# Editing a minibinder against a DUF1871 family protein

The starting design was a 71-residue minibinder, modeled with its second and third helices lying against a DUF1871 family protein from Bacteroides intestinalis.

Target sequence: MNDVKKTFDTINKIVADWDPLGVGETIAEDEYAGYIPEIIQVMKNDQSLFEYLSQILANELGSGFDSTDMKHVEGLKSICDKIIRAYMEI

Starting binder: SLSDDEVFAMMSEEDRASYDKNRRKNRAIVIDEPGALNEPVDEDLVTELVDWAAEPMLKRIRRRLEAELAQ

Computed backbone of the complex, before any changes:
């Protein structure tokens, strides 16, 4: 159970540092908390984290995601890679 | 602004159902992430994490209710 808090804190730090809505460091600590359990579930079920987060960016956060824009694609791949690497090291 | 107790008292049936569903799903995920094999469930920690993950939804509901009161 202590490892689950470490997992939540680690993943939340990556997502909050990414801060795709640009809400600022203090607000970001809690803003994305609702996505952290689902991020874990996606990785545990060997599902595409890239697809999940792209849908969140497009549909829920309103920041938009353009799959034909290489900056969007590469940026999101980098965040997914960070999250997956961090999760695997726990 | 509205307290957590006031928000829960004022929630619509739809908002309450969404909130409860979110908590049940997140609880299942938290419990399935054991730190060590065969470790007992720490219910206080589970509650802490589930509450934390639910906070953004609760904030959105509070904002909606506060906006309705201001009209």
């Amino acid at each position: 159970m202590n490892d689950v808090k470490k997992t939540f804190d680690t993943i939340n730090k990556i997502v909050a540092d990414w801060d795709p809505l640009g809400v600022g460091e203090t607000i970001a600590e809690d803003e994305y908390a609702g996505y952290i359990p689902e991020i874990i579930q996606v990785m545990k079920n060997d599902q595409s984290l890239f697809e999940y987060l792209s849908q969140i960016l497009a549909n829920e956060l309103g920041s938009g995601f353009d799959s034909t824009d290489m900056k969007h694609v590469e940026g999101l791949k980098s965040i997914c890679d960070k999250i997956i690497r961090a999760y695997m090291e726990i | 602004s509205l307290s957590d107790d006031e928000v829960f008292a004022m929630m619509s049936e739809e908002d309450r159902a969404s909130y409860d569903k979110n908590r049940r799903k997140n609880r299942a995920i938290v419990i399935d992430e054991p730190g060590a094999l065969n470790e007992p469930v720490d219910e206080d920690l589970v509650t802490e994490l589930v509450d934390w993950a639910a906070e953004p939804m609760l904030k959105r509901i509070r904002r909606r209710l506060e906006a309705e009161l201001a009209q």

The binder's Asn26, Ile29, Val30, Leu49, Trp52 and Ala53 covered a hydrophobic patch around target Phe8 and Pro37. Nearby, salt bridges reached target Lys5, Glu38 and Lys44.

All structures here were predicted, and every judgment of binding was computed from them rather than measured. Each variant was compared with the parent sequence, the best design up to that point.

## Asn26Gly/Val30Ala/Glu48Asp

In the binder, Asn26 rested on target Pro37, Val30 on target Phe8, and Glu48 paired with target Lys5. Predicted binding was much weaker than for the parent sequence. No reliable pose emerged. Trimming side chains may have hollowed the interface, though no single edit could be blamed.

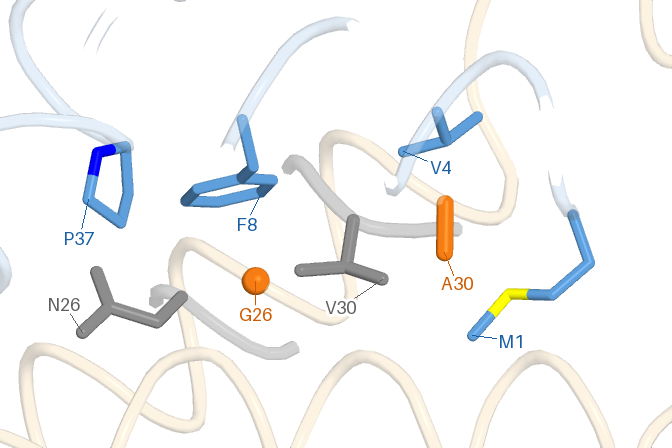
Val30Ala and Asn26Gly near target Phe8 and Pro37, with old side chains gray, new ones orange and target residues blue. The close-ups each come from a single predicted structure, whose polar contacts are dashed; the discussion ignores those that don't recur across predictions.

## Glu39Leu

The binder's Glu39 lay in a loop, without lasting target contact. Leucine was judged likely to be detrimental to binding. The variant could not be placed with confidence, and the contacts offered no explanation.

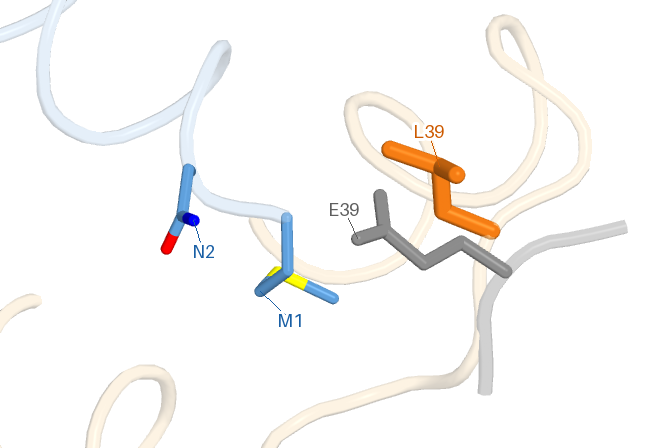
Glu39Leu, overlaid on the earlier pose, near target Met1 and Asn2.

## Ile29Lys/Ala36Ile/Leu45Pro

Binder Ile29 lay against target Pro37 and Gln41, Ala36 grazed target Met1, and Leu45 met target Met1 and Lys5. Predicted affinity fell sharply, leaving the pose uncertain. A charge on the hydrophobic face or a proline in the third helix could each have been responsible.

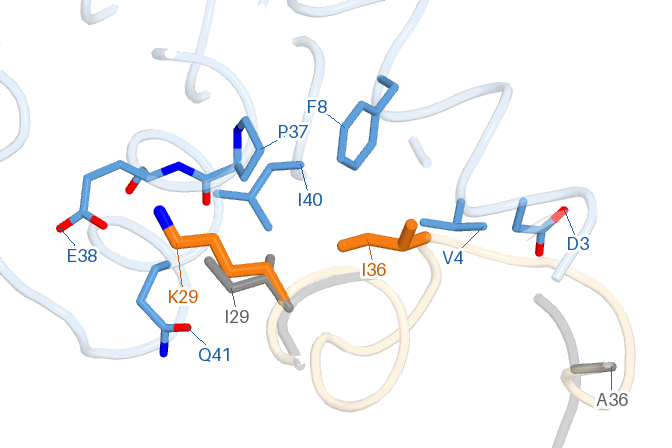
Ile29Lys and Ala36Ile, overlaid on the earlier pose, near target Val4, Pro37 and Gln41.

## Val30Thr

The binder's Val30 sat against target Phe8. Modeled as threonine, it appeared to impair binding severely, and no dependable pose was found. Threonine resembles valine in shape but trades a methyl for a hydroxyl, so this spot probably needed a nonpolar surface.

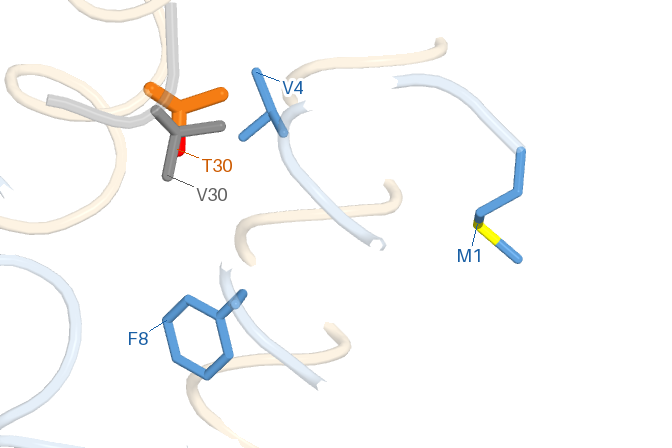
Val30Thr beside target Val4 and Phe8.

## Leu45Phe

Leu45, in the binder's third helix, touched target Met1 and Lys5. The computed verdict on phenylalanine was strongly destabilizing for binding. The binder's placement became unclear, perhaps because a rigid ring fitted poorly where an aliphatic chain had been.

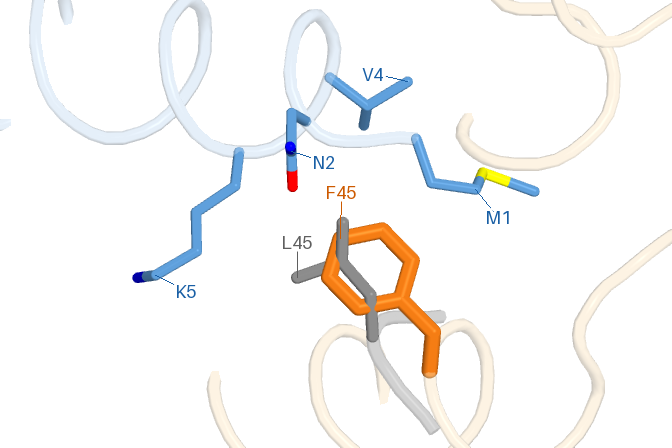
Leu45Phe near target Met1, Val4 and Lys5.

## Asp42Ile

Asp42, in a binder loop, contacted target Met1. Against the parent sequence, the isoleucine variant was predicted to bind far more weakly, with no convincing pose. Aspartate often caps the start of a helix, so the cost may have lain within the binder itself.

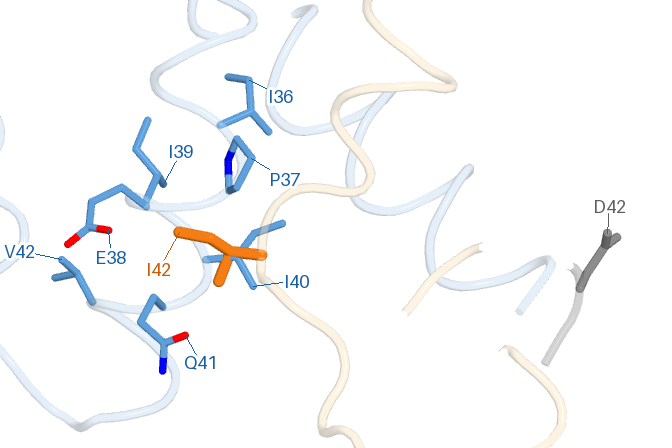
Asp42Ile, overlaid on the earlier pose, with target residues Ile36 to Val42.

## Pro56Lys

The binder's Pro56 leaned on target Ala33. Lysine was expected to harm binding, and its pose was unresolved. Despite acidic target residues nearby, a compact ring may have suited this spot better than a long, charged chain.

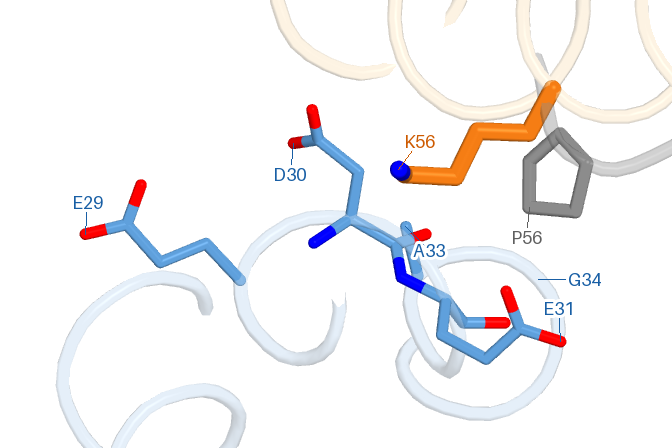
Pro56Lys, overlaid on the earlier pose, near target Asp30, Glu31 and Ala33.

## Glu48Lys

Binder Glu48 formed a salt bridge with target Lys5. Predicted affinity went down with lysine in its place. No trustworthy pose resulted, but the charge reversal plausibly turned attraction into repulsion.

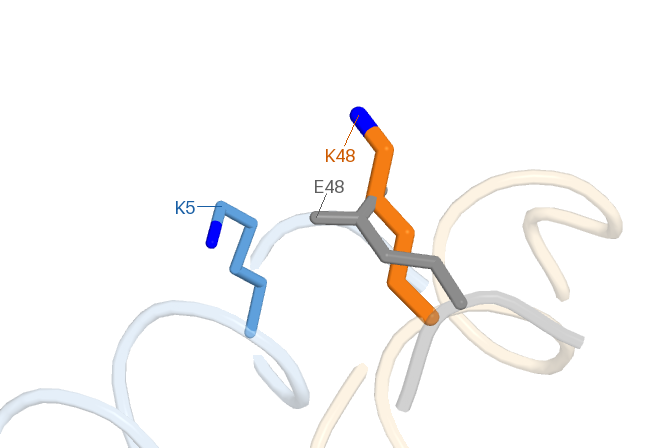
Glu48Lys, overlaid on the earlier pose, beside target Lys5.

## Glu33Ile

Glu33, in the binder's second helix, touched target Val4 and Ile40, paired with target Lys44 and hydrogen-bonded to target Tyr87. In the model, isoleucine greatly enhanced binding, and this variant became the parent sequence.

The pose shifted, with Ile33 nestled against target Phe8 and Ile40. Binder Ile29, Ala36 and Leu37 gained contacts with target Glu38, Lys44 and Val4 respectively, while some others lapsed, including binder Leu49 on target Val4. Covering hydrophobic surface without burying a charge probably outweighed the lost polar bonds.

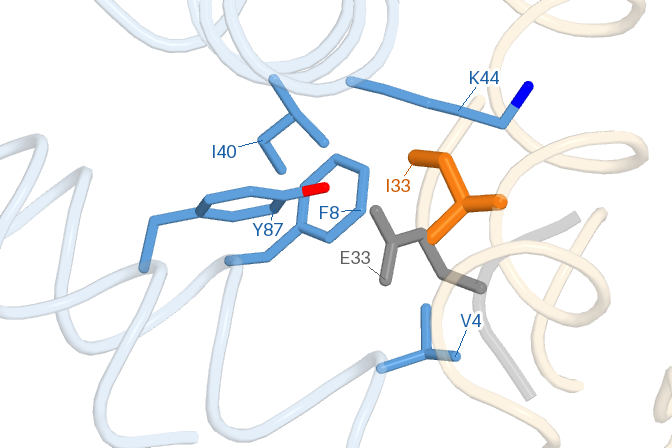
Glu33Ile among target Val4, Phe8, Ile40, Lys44 and Tyr87.

## Asp32Asn

The binder's Asp32 made a salt bridge with target Lys44. Asparagine was computed to destabilize the complex. A backbone hydrogen bond replaced the bridge, and binder Ala36 lost its contact with that lysine while Pro34 gained one. Removing the charge likely loosened this edge.

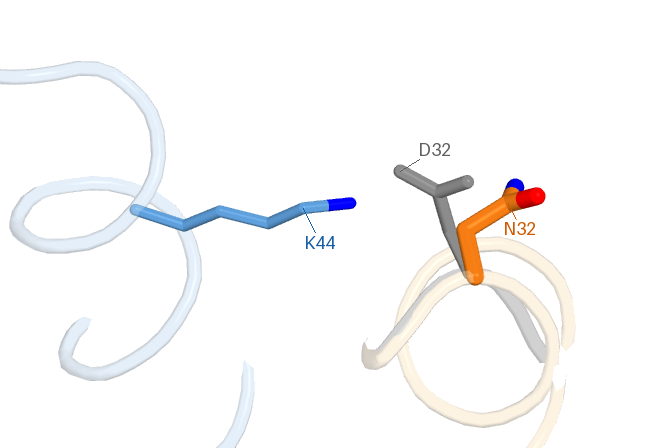
Asp32Asn beside target Lys44.

## Asn26Phe/Glu39Gly/Asp44Val

Binder Asn26 touched target Pro37, Glu39 lay against target Val4 and the like-charged Asp3, and Asp44 had no stable contact. Predicted binding was far weaker than the parent sequence's. In a different pose, Phe26 reached target Phe8 and Pro37, while Gly39 and Val44 made no lasting contact. The ring may have displaced the binder, but its effect was not isolated.

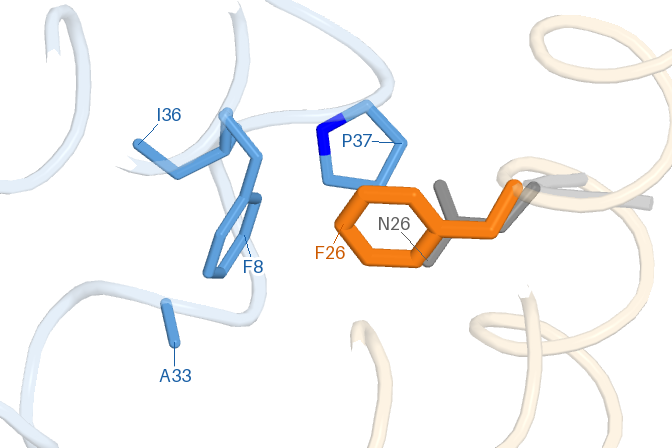
Asn26Phe near target Phe8 and Pro37, with the old binder overlaid on the new pose.

## Ile29Gln/Leu37Ile/Glu48Leu

Binder Ile29 spanned target Pro37, Glu38 and Gln41, Leu37 met target Val4, and Glu48 now only brushed target Lys5. Together the edits were judged likely to be very detrimental to binding. No credible pose remained. Polarity at position 29 was one suspect, as in the earlier variant carrying lysine there.

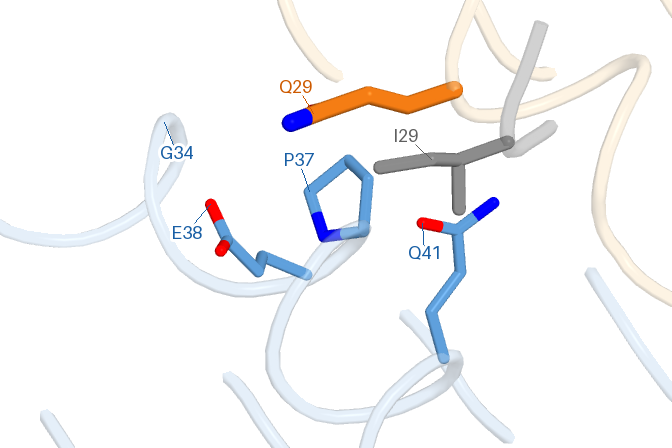
Ile29Gln near target Pro37, Glu38 and Gln41.

## Leu37Met

The binder's Leu37 rested against target Val4. With methionine, predicted affinity stayed about the same, and the parent sequence was retained. Met37 kept that contact and also reached target Asp3, suggesting that either hydrophobic chain could serve.

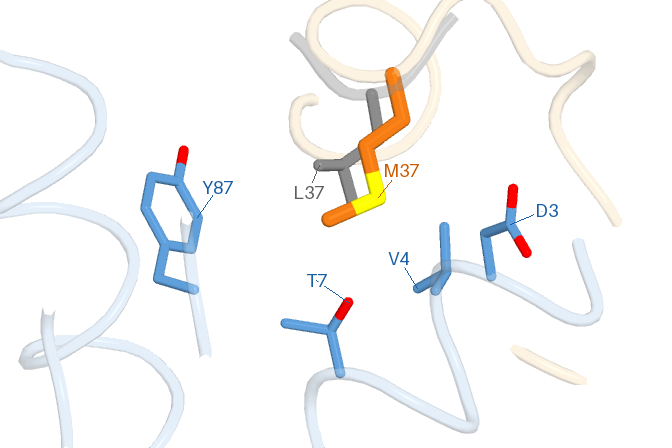
Leu37Met near target Asp3 and Val4.

## Ala53Phe

Binder Ala53 faced target Pro37. The modeled phenylalanine appeared to impair binding greatly. Phe53 touched target Val4, Phe8 and Pro37, but the pose shifted and binder Val30 and Ile33 both lost target Phe8. The ring probably crowded its neighbors off the patch.

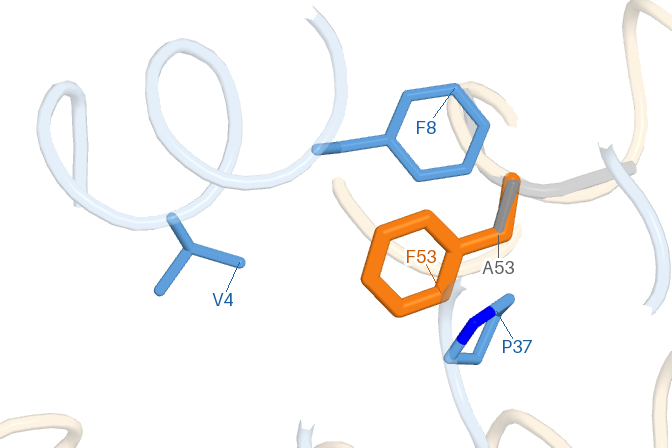
Ala53Phe near target Val4, Phe8 and Pro37, with the old binder overlaid on the new pose.

## Ile29Thr/Leu37Ile/Trp52Ala

Binder Ile29 contacted target Pro37, Glu38 and Gln41, Leu37 touched target Val4, and Trp52 covered target Phe8, Asn12, Ala33 and Ile36. The combination was predicted to be strongly destabilizing for binding.

In the shifted pose, Thr29 kept only target Pro37, Ala52 only target Phe8, and Ile37 nothing steady. Binder Val30 and Ile33 also left target Phe8. Losing tryptophan's broad surface likely mattered, though all three positions gave up contact.

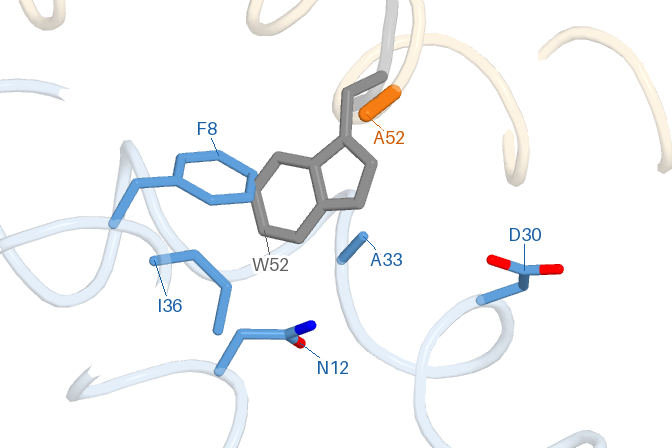
Trp52Ala near target Phe8, Asn12, Ala33 and Ile36.

## Asn26Ser/Glu39Asp/Glu55Asp

Binder Asn26 met target Pro37, Glu39 touched target Asp3 and Val4, and Glu55 had no persistent contact. Relative to the parent sequence, computed binding was much weaker. Ser26 only skimmed target Pro37, Asp39 lost its contacts, and Asp55 sat near target Asp30. Thinner packing and charge repulsion may both have contributed.

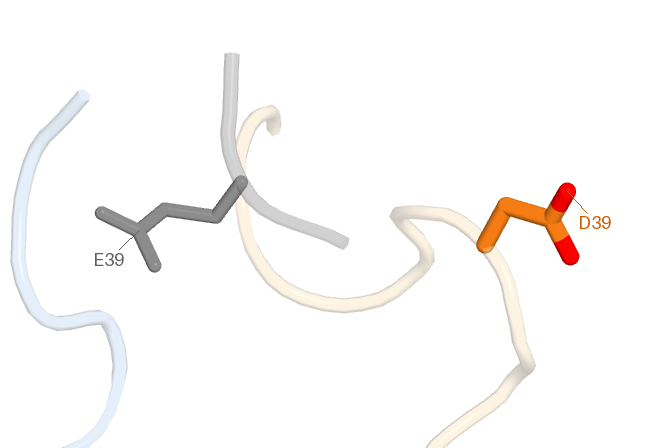
Glu39Asp, with the old binder overlaid on the new pose and no target residue near enough to draw.

## Leu45Arg

The binder's Leu45 now lay against target Val4 and Lys5. Arginine was expected to be roughly neutral for binding and was not carried forward. Arg45 sat near the like-charged target Lys5, and the pose shifted. Binder Asn26 and Ile29 gained target Phe8 as Val30 lost it, so repacking may have offset the repulsion.

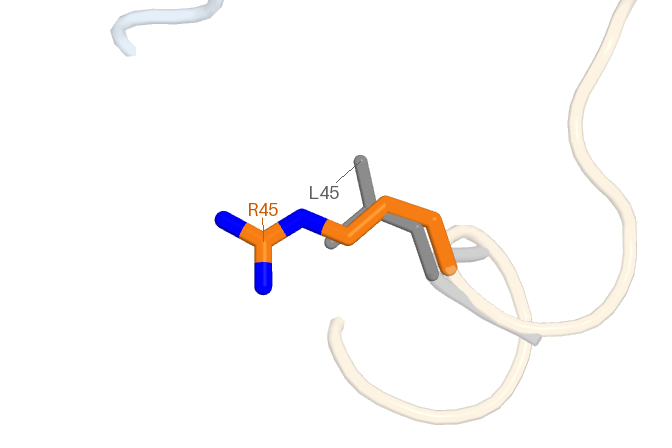
Leu45Arg, with the old binder overlaid on the new pose and no target residue within drawing range.

## Glu48Asp

Binder Glu48 made only glancing contact with target Lys5. Predicted affinity rose greatly with aspartate, and this variant became the parent sequence.

Asp48 itself had no steady target contact. Binder Val30 gained target Pro37, while binder Asp32, Trp52 and Pro56 lost contacts with target Lys44, Phe8 and Glu31 respectively. These changes did not explain the gain. The same edit had appeared in the first variant, where its companions or the different parent sequence may have masked its effect.

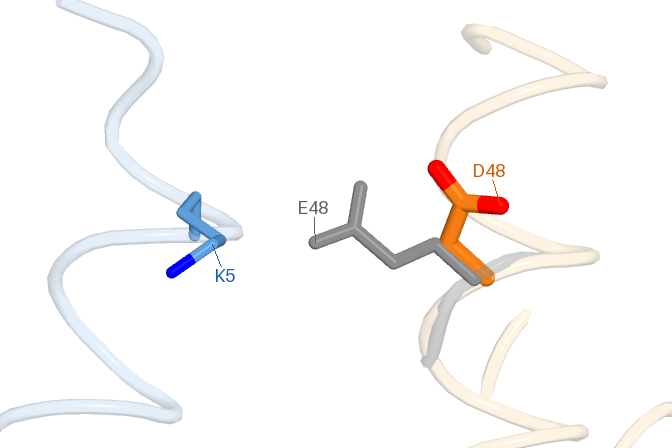
Glu48Asp near target Lys5.

## Pro34Ile/Glu39His/Leu49Ile

Binder Pro34 touched target Val4, Glu39 lay against target Asp3 and Val4, and Leu49 met target Phe8. In the model these edits enhanced binding, and all three were kept.

Ile34 and Ile49 preserved their predecessors' contacts. His39 stayed on target Val4 and hydrogen-bonded to target Asn2, without an acid facing target Asp3. Binder Asp32 regained its bridge to target Lys44, Ile33 reached target Pro37, and Asp48 met target Lys5. Relieved repulsion and closer packing may have helped, but the credit could not be divided.

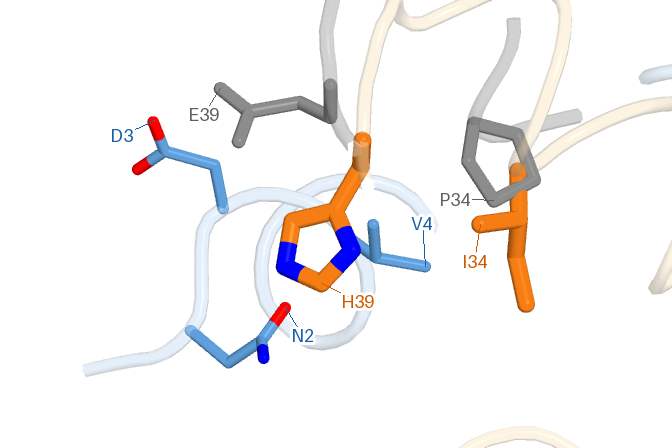
Glu39His and Pro34Ile near target Asn2, Asp3 and Val4.

## The final design

The best design carried Glu33Ile/Pro34Ile/Glu39His/Glu48Asp/Leu49Ile. It was predicted to bind far better than the starting design, with a confidently modeled interface.

Final binder: SLSDDEVFAMMSEEDRASYDKNRRKNRAIVIDIIGALNHPVDEDLVTDIVDWAAEPMLKRIRRRLEAELAQ

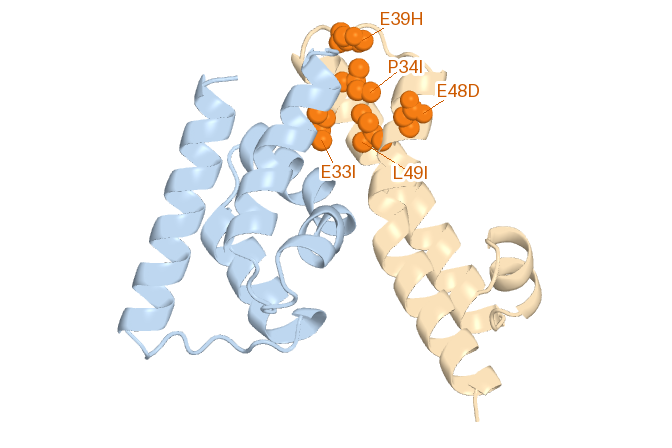
The final complex, with the target pale blue, the binder pale orange and side chains that differ from the start as orange spheres.

## What this target wants from a binder

The predictions favored nonpolar cover over target Val4, Phe8, Pro37 and Ile40. In the binder, the clearest cases were isoleucine at 33, valine at 30 and a small residue at 53. Leucine or methionine served at 37. Ile29, Ile34, Ile49 and the broad Trp52 completed the cover, although none was tested alone.

Around this patch, the models favored complementary charges: binder Asp32 against target Lys44, and Asp48 near target Lys5. In the final model, binder Lys25, Lys59 and Arg60 also paired with target Glu38, Asp30 and Glu31 respectively, and His39 hydrogen-bonded to target Asn2.

The predictions argued against polar side chains at binder positions 30 and 33, phenylalanine at 45 or 53, lysine at 48 or 56, and the hydrophobic loop edits Glu39Leu and Asp42Ile. Added hydrophobicity was favored where it fitted the patch and left neighboring side chains in place on target Phe8.